An arginine on one of the target's helices offers a binder both a positive charge and a long aliphatic stem, with nonpolar residues close by. The target is an ArsR family transcriptional regulator from Methanothrix harundinacea, and the binder is an antibody Fv. All structures and outcomes here come from computation, not from experiment.

Target: MSDPFRLAILQLLREGELCVCEIMTAFDKPQSSTSHHLSILKRASLVKERKDGKWSRYRLSEGAVIEMMNLARLLTGD

Starting Fv: VH: QVQLVQSGAEVKKPGASVKVSCKASGYTFTYLDFHWVRQAPGQGLEWIGEFITINSKTNYNEKFKSKATMTVDTSTNTAYMELSSLRSEDTAVYYCASGPLFSPNPGDEYWGQGTLVTVSS VL: DIQMTQSPSSLSASVGDRVTITCSASSSVDYFYWYQQKPGKAPKLLIYDTSNLVSGVPSRFSGSGSGTDYTFTISSLQPEDIATYYCQQDYNDRWTFGQGTKVEIK

In silico complex, binder last:
């Protein structure tokens, strides 16, 4: 199932590794919805999860950088 | 927009195999994840599994793990589901469903028209 | 093993009536959906993330709920709403459908 939130999460993570709480706050979204889309991105190998105490942290995978470059080229026609 | 077009109805004998196809268009195939769902006549919907196209990972319902095999062919933008060792209780309409991994429209989800597989002697 | 109990299994109502369908999960859910299926057609997603309508879905459809208990409502039943409705949940990357509710006009 599609949602523009997943692309927005990837764009936010370009700034560095973030916890689920920081991602929730940045987009004013519930934890359940945020974790759902992060799980989809993780299953697609676009983000990597790291446990840090009770919170998960997420960062872009190397593959996500490549895919975001490809998406940017397709959208701009470059 | 995404379109999913499935192969035609099949009639099979018990013990045979069938391969149902789902040809996708209208979006980058690598960013489409595929779900397979079946519906026996007069019955509800039953999830078979998910194929994640970008990395070829699969996630099967345990009930179907020894029955169904999901694959894709990126050269033809087609997802496949093969059912083995068919039995009469496998008679059902089989659907593929997919949503774009990245889309401006939340809740975009597309379904194929369904493929009736009839298993009878 | 996740069970989805959808109630009622069928109902009959008049045009203009309020229709309510409930769905209870045996354990917590991650993401919750409602589908409409008309005879001979593929299912159509109406509601995602508990309460958000898919673009183009009439505003008479709504969803609510939390935890294990979820509700789907048609505020004023129309003739074109004759269908079977399914709840669906996503938990640990697995889909589970309710058994369906057949909605008919009296």
């Amino acid at each position: 199932m599609s949602d523009p939130f997943r692309l927005a999460i990837l764009q936010l993570l370009r700034e560095g590794e973030l916890c689920v709480c920081e991602i929730m706050t940045a987009f004013d979204k519930p934890q359940s919805s945020t974790s759902h889309h992060l799980s989809i991105l993780k299953r697609a190998s676009l983000v990597k999860e790291r446990k840090d105490g009770k919170w998960s942290r997420y960062r872009l995978s190397e593959g996500a950088v490549i895919e975001m470059m490809n998406l940017a080229r397709l959208l701009t026609g470059d | 927009q995404v379109q999913l077009v499935q192969s035609g109805a099949e009639v099979k004998k018990p013990g045979a195999s069938v391969k149902v196809s789902c040809k996708a268009s209208g979006y980058t195939f690598t960013y489409l994840d595929f779900h397979w769902v079946r519906q026996a006549p007069g019955q509800g919907l039953e999830w078979i599994g998910e194929f994640i196209t970008i990395n070829s990972k699969t996630n099967y319902n345990e009930k179907f793990k020894s029955k169904a095999t999901m694959t894709v062919d990126t050269s033809t933008n087609t997802a496949y589901m093969e059912l083995s060792s068919l039995r009469s209780e496998d008679t059902a309409v089989y659907y593929c469903a997919s949503g774009p991994l990245f889309s401006p429209n939340p809740g975009d989800e597309y379904w194929g028209q369904g493929t009736l597989v009839t298993v009878s002697s | 093993d996740i069970q989805m109990t959808q109630s009622p299994s069928s109902l009959s109502a008049s045009v203009g009536d309020r229709v309510t369908i409930t769905c209870s999960a045996s354990s917590s859910v991650d993401y919750f959906y409602w589908y409409q299926q008309k005879p001979g057609k593929a299912p159509k997603l109406l509601i995602y993330d508990t309460s958000n309508l898919v673009s183009g879905v009439p505003s008479r459809f709504s969803g609510s709920g939390s935890g294990t208990d979820y509700t789907f409502t048609i505020s004023s039943l129309q003739p074109e709403d004759i269908a079977t409705y399914y709840c669906q949940q996503d938990y640990n990357d697995r889909w589970t459908f309710g058994q369906g509710t057949k909605v008919e006009i009296k």

Numbering is sequential along each chain and follows no antibody scheme. Binder residues carry VH or VL, and unprefixed residues belong to the target. Each candidate is built from, and compared with, the best design so far, the incumbent.

## Candidate 1

VH Y31M, N55F and P100T with VL D90Y are predicted to lower affinity sharply, and no credible pose emerges. In the incumbent, VH Tyr31 hydrogen-bonds to Glu67, VH Asn55 to Ser45 and the Arg43 backbone, and the VH Pro100 backbone to Ser2, while VL Asp90 lies against His36. Methionine and phenylalanine cannot supply equivalent side-chain bonds, a plausible cost, but no single mutation can be blamed.

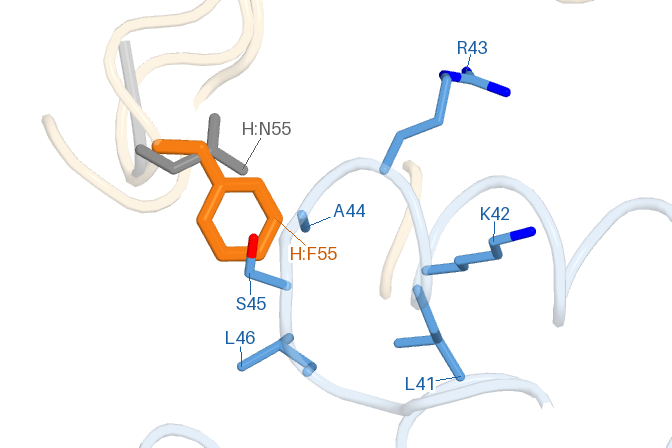
VH N55F is laid onto the earlier pose beside Arg43, Ala44 and Ser45, with the old side chain gray, the new one orange and the target blue. Throughout, dashed lines are the polar contacts of just the one model drawn; the text counts only contacts that most of the models share.

## Candidate 2

With VH N105T and VL D93G, the modelled complex is likely tighter, and this becomes the incumbent. Glycine in CDR-L3 gives up the aspartate's salt bridge to Arg43 and hydrogen bond to Ser39. However, VL Asn92 takes over at Ser39, and VH Glu50 still pairs with Arg43, so a second acid may be redundant. VH position 105 only grazes Ser2 and Pro4, before and after. The contacts leave the gain itself unexplained.

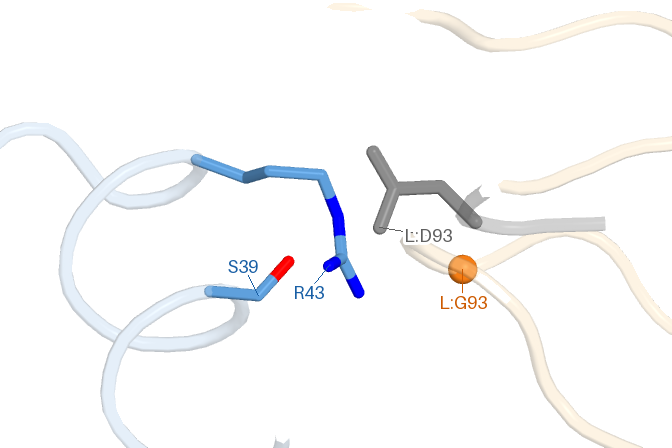
VL D93G is shown with Ser39 and Arg43.

## Candidate 3

The computed verdict on VH Y31F and S103K is a large setback. Without its hydroxyl, the CDR-H1 ring loses Glu67 and rests on Leu71 and Leu74. VH Lys103 scarcely reaches Pro4, and the bond from VL Asp49 to Ser33 disappears. Either lost bond could contribute, as could a new positive charge in the loop that meets Arg6.

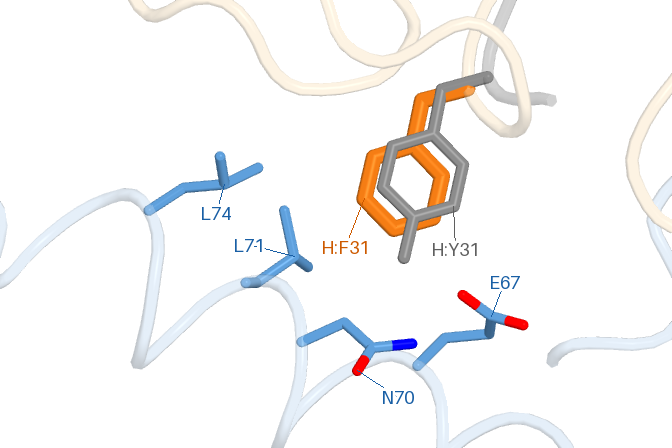
VH Y31F is shown with Glu67, Asn70, Leu71 and Leu74.

## Candidate 4

VH F102A, S103G and T105D are predicted to leave a far poorer binder, with no reliable pose. In the incumbent, VH Phe102 reaches from CDR-H3 to Arg6, Leu7, Leu10, Leu41, Leu46 and Leu71, whereas the other mutated positions are peripheral. Alanine is probably too small for this nonpolar patch, though the accompanying mutations may share the blame.

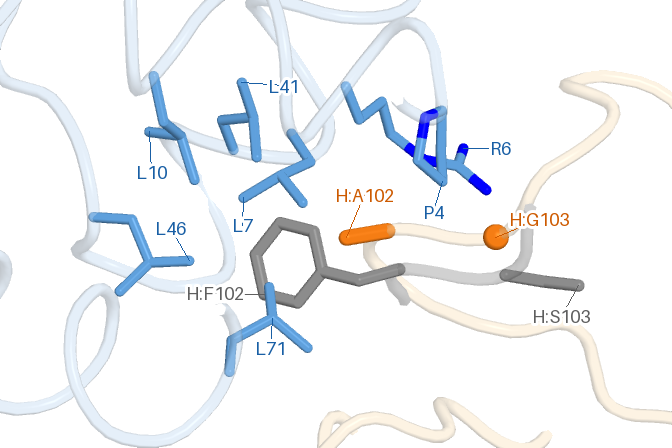
VH F102A and S103G are shown with Pro4, Arg6, Leu7, Leu10, Leu41, Leu46 and Leu71.

## Candidate 5

Per the model, VH P100N, T105Y and P106A with VL D49N probably impair recognition. VH Asn100 gains a backbone hydrogen bond to Arg6, but VH Tyr105 merely brushes Asp3, and VH Ala106 abandons Pro4. VL Asn49 loses the bond to Ser33, perhaps because an amide is a weaker acceptor than a carboxylate. VH Phe102 also slips off Leu41, suggesting that replacing the prolines shifts the loop.

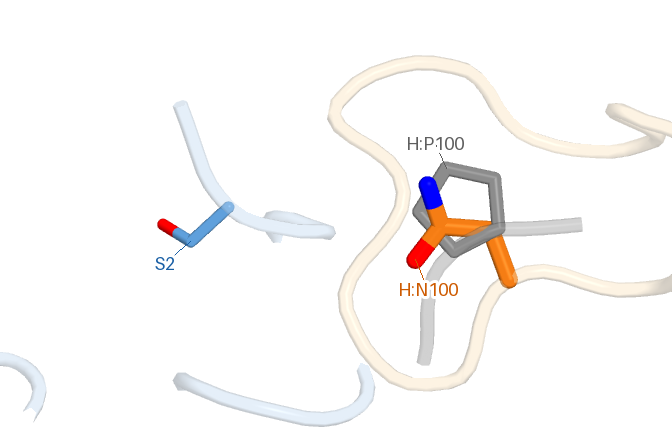
VH P100N is shown with Ser2.

## Candidate 6

After VH T30K, D33F and P106L, the binder is expected to gain affinity, and it becomes the incumbent. VH Lys30 forms a salt bridge with Glu67, which threonine did not reach. VH Phe33 covers Ile40 and Ala44, replacing an aspartate that barely met Met1. Both suit their surroundings, one by charge and one by burying nonpolar surface, although neither is tested alone. VH Leu106 relinquishes Pro4, so that contact appears dispensable.

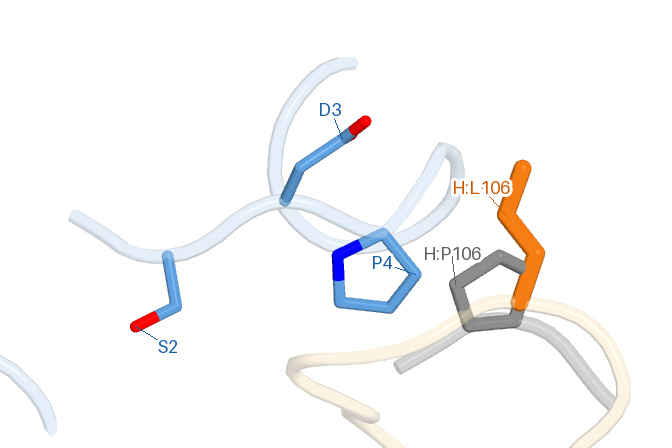
VH P106L is shown with Ser2, Asp3 and Pro4.

## Candidate 7

VH L106F with VL Y31R and G93R lowers predicted affinity greatly. VH Phe106 finds Asp3 and Pro4, and VL Arg31 hydrogen-bonds to His36 and the Ser32 backbone, where tyrosine lay against Ser33 and His36. Yet VL Arg93, while packing on Ile40 and Arg43, brings like charges together. Repulsion may outweigh the additions, especially as VL Asp49, Asp90 and Asn92 lose their holds on Ser33, His36 and Ser39, respectively.

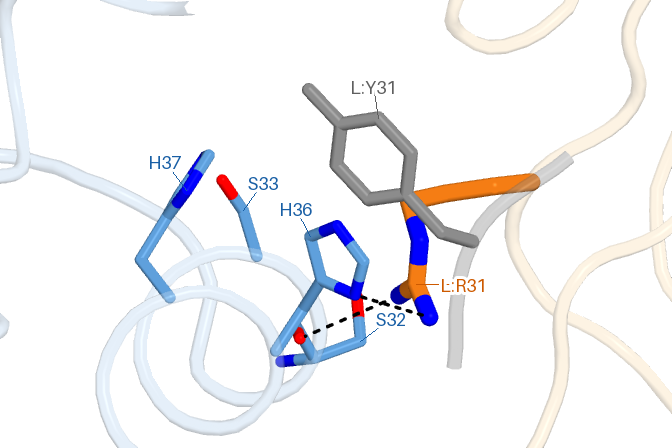
VL Y31R is shown with Ser32, Ser33, His36 and His37.

## Candidate 8

With VH Y31L and S103Q, the modelled complex is about as tight as before, and the incumbent stays. Leucine keeps Leu71 but drops Glu67, and the VH Lys30 salt bridge goes too. VH Gln103 now leans on Arg6, possibly compensating. The tyrosine's hydrogen bond is therefore not always essential, which cautions against blaming candidate 3 on the hydroxyl alone.

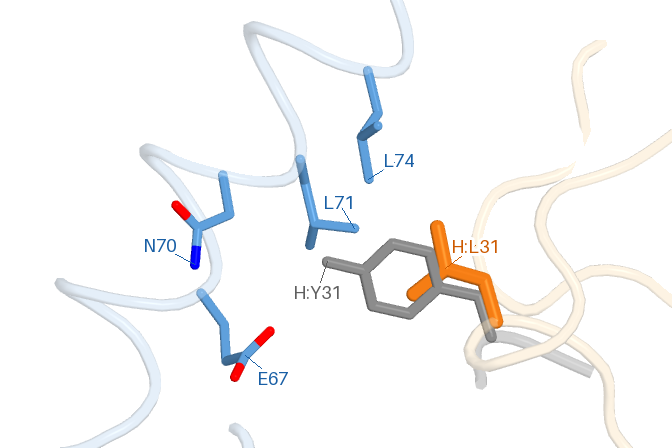
VH Y31L is shown with Glu67, Asn70, Leu71 and Leu74.

## Candidate 9

VH E50W, N55I, L101F and S103W amount to a severe predicted setback, without a trustworthy pose. They remove the VH Glu50 salt bridge to Arg43 and the hydrogen-bonding amide of VH Asn55. They also put large rings at VH 101, where leucine fits against Ala44 and Leu46, and at peripheral VH 103. Lost polar pairing and crowding are both plausible causes.

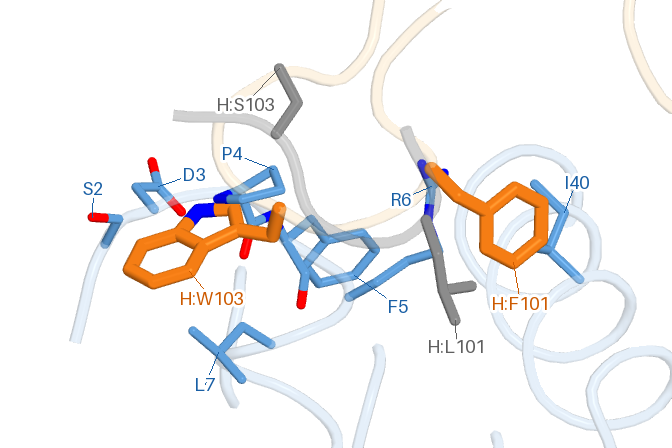
VH L101F and S103W are laid onto the earlier pose near Ser2 through Leu7 and Ile40.

## Candidate 10

VH G99L, F102V and S103G with VL Y91K are predicted to yield a better binder, the new incumbent. Valine keeps Leu7 and Leu71, trading the ring's other partners for Pro4 and Leu75. CDR-H1 engages further, with VH Thr28 on Leu74 and VH Tyr31 hydrogen-bonded to Asn70, though some packing on Ala44 is lost. VH Leu99 and VL Lys91 make no stable contact, so any effect is presumably indirect. Since S103G also appears in candidate 4, it cannot guarantee a gain, and valine may retain nonpolar bulk that alanine lacks.

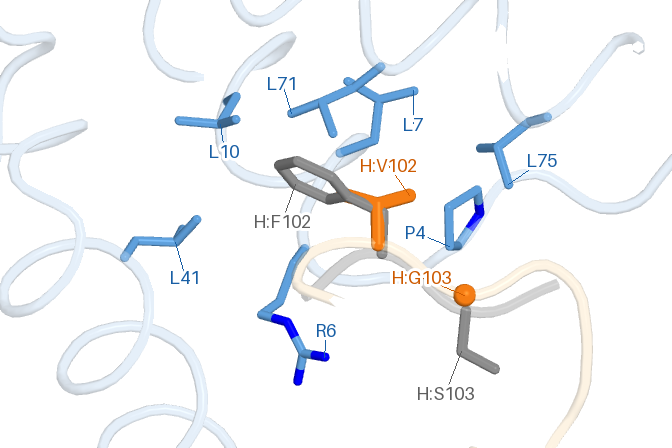
VH F102V and S103G are shown with Pro4, Arg6, Leu7, Leu10, Leu41, Leu71 and Leu75.

## Candidate 11

Per the model, VH I52F with VL Y31R probably weakens recognition. The CDR-H2 phenylalanine spreads from Arg43 onto Ile40 and Ala44, but VH Phe33 loses Ala44, suggesting that the rings compete. VL Arg31 touches Ser33 as well as His36, while VL Asp90 leaves His36. New contacts seem to come at the expense of existing ones.

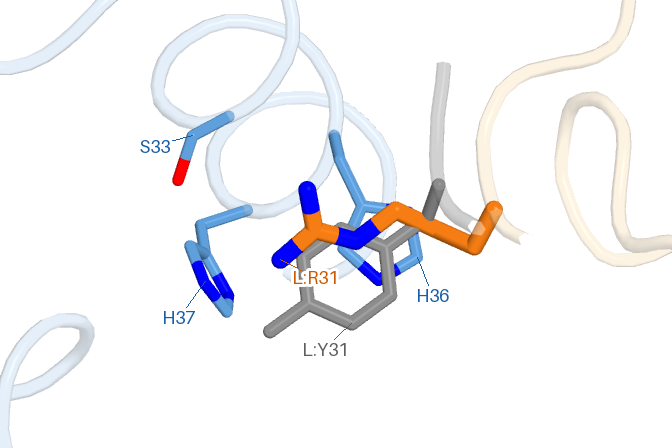
VL Y31R is shown with Ser33, His36 and His37.

## Candidate 12

After VH I52V and S56G, the binder is expected to match the incumbent, which is retained. Valine rests against Arg43 as isoleucine does, and VH 56 stays clear of the target. A compact branched side chain seems sufficient beside the arginine.

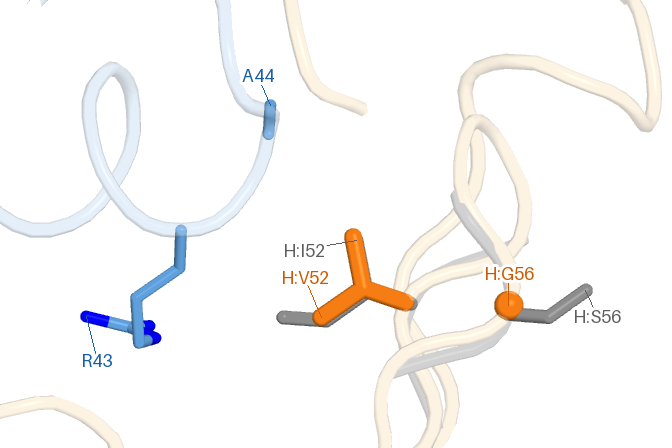
VH I52V and S56G are shown with Arg43 and Ala44.

## Candidate 13

VH I54R with VL Y31G lowers predicted affinity. Where isoleucine packs on Ala44 and Glu67, arginine forms a salt bridge with Glu67, bonds to the backbone of Ala44 and Ser45, and touches Leu46. Glycine, however, all but vacates His36, and VH Val102 loses Leu7. The new polar bonds may not repay the lost packing and the cost of shedding water.

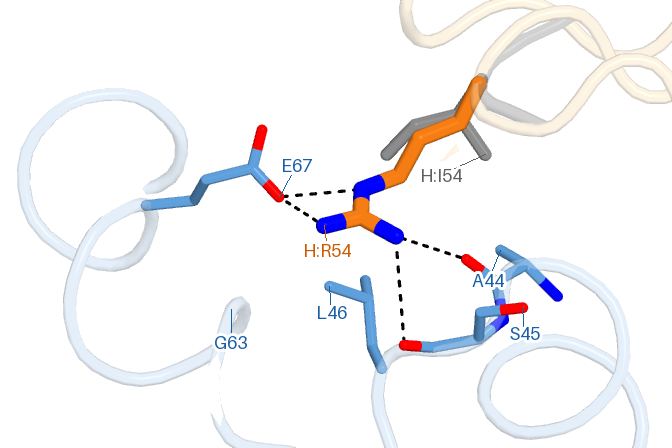
VH I54R is shown with Ala44, Ser45, Leu46, Gly63 and Glu67.

## Candidate 14

With VH L101N and VL D30N and Y31P, the modelled complex is likely much looser. VH Asn101 preserves the backbone bond to Arg6 but exchanges Leu46 and Leu71 for Ala44, and a polar amide is a poor substitute among leucines. VH Phe33 also loses Ile40. In CDR-L1, VL Asn30 moves from His36 to bond with Ser32, while VL Pro31 still touches His36.

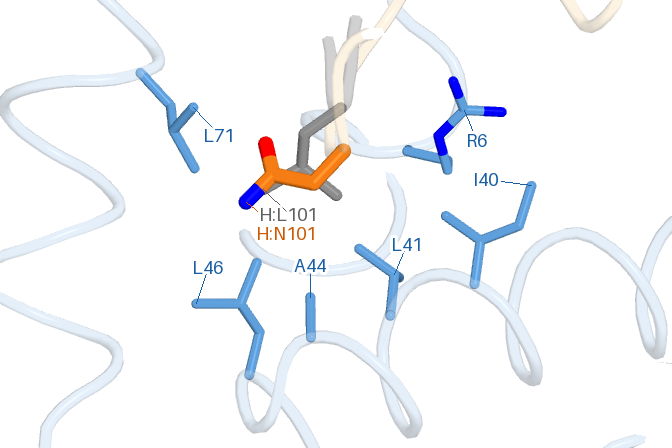
VH L101N is shown with Arg6, Ile40, Leu41, Ala44, Leu46 and Leu71.

## Candidate 15

The computed verdict on VH F33M and P100W with VL D30N and Y31N is a setback. Methionine keeps Ile40 but not Ala44, and tryptophan adds Ser2. Both VL asparagines contact His36, VL Asn31 with a hydrogen bond. Meanwhile VH Tyr27 leaves Leu74 and VH Tyr31 leaves Asn70, so a loosened CDR-H1 may offset those additions.

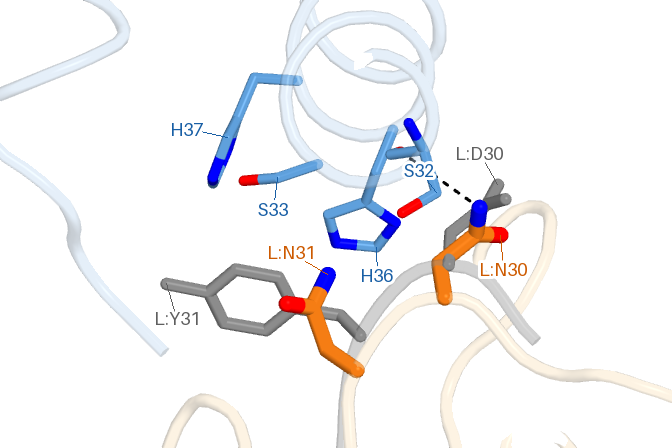
VL Y31N and D30N are shown with Ser32, Ser33, His36 and His37.

## What the target wants

Candidate 10 is the best overall, predicted to bind far better than the starting Fv and with a confidently modelled interface. It carries VH T30K, D33F, G99L, F102V, S103G, N105T and P106L, and VL Y91K and D93G.

Final Fv: VH: QVQLVQSGAEVKKPGASVKVSCKASGYTFKYLFFHWVRQAPGQGLEWIGEFITINSKTNYNEKFKSKATMTVDTSTNTAYMELSSLRSEDTAVYYCASLPLVGPTLGDEYWGQGTLVTVSS VL: DIQMTQSPSSLSASVGDRVTITCSASSSVDYFYWYQQKPGKAPKLLIYDTSNLVSGVPSRFSGSGSGTDYTFTISSLQPEDIATYYCQQDKNGRWTFGQGTKVEIK

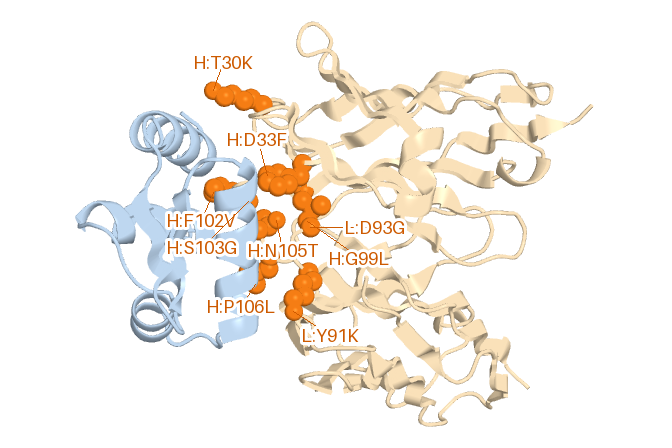
The final complex is shown with the target pale blue, the binder pale orange and the side chains that differ from the start as orange spheres.

The predictions favor nonpolar side chains against the target's leucines: leucine at VH 101 and valine or phenylalanine at VH 102, with the CDR-H3 backbone bonded to Arg6. They favor phenylalanine at VH 33 over Ile40 and Ala44. Around Arg43 they favor an acid at VH 50, isoleucine or valine at VH 52, isoleucine at VH 54 and asparagine at VH 55. Glu67 suits VH Lys30 and Tyr31, although leucine can be tolerated at VH 31. On the light chain, the preferred arrangement has VL Tyr31 against His36, VL Asp49 bonded to Ser33 and VL Asn92 bonded to Ser39.

The predictions disfavor a positive charge facing Arg43, alanine at VH 102, a polar or aromatic residue at VH 101, and nonpolar replacements for VH Asn55. Every candidate that replaces VL Tyr31 or VH Pro100 also fares worse. Because mutations always arrive in groups, these preferences are inferences, and a new contact is best judged alongside whatever it displaces.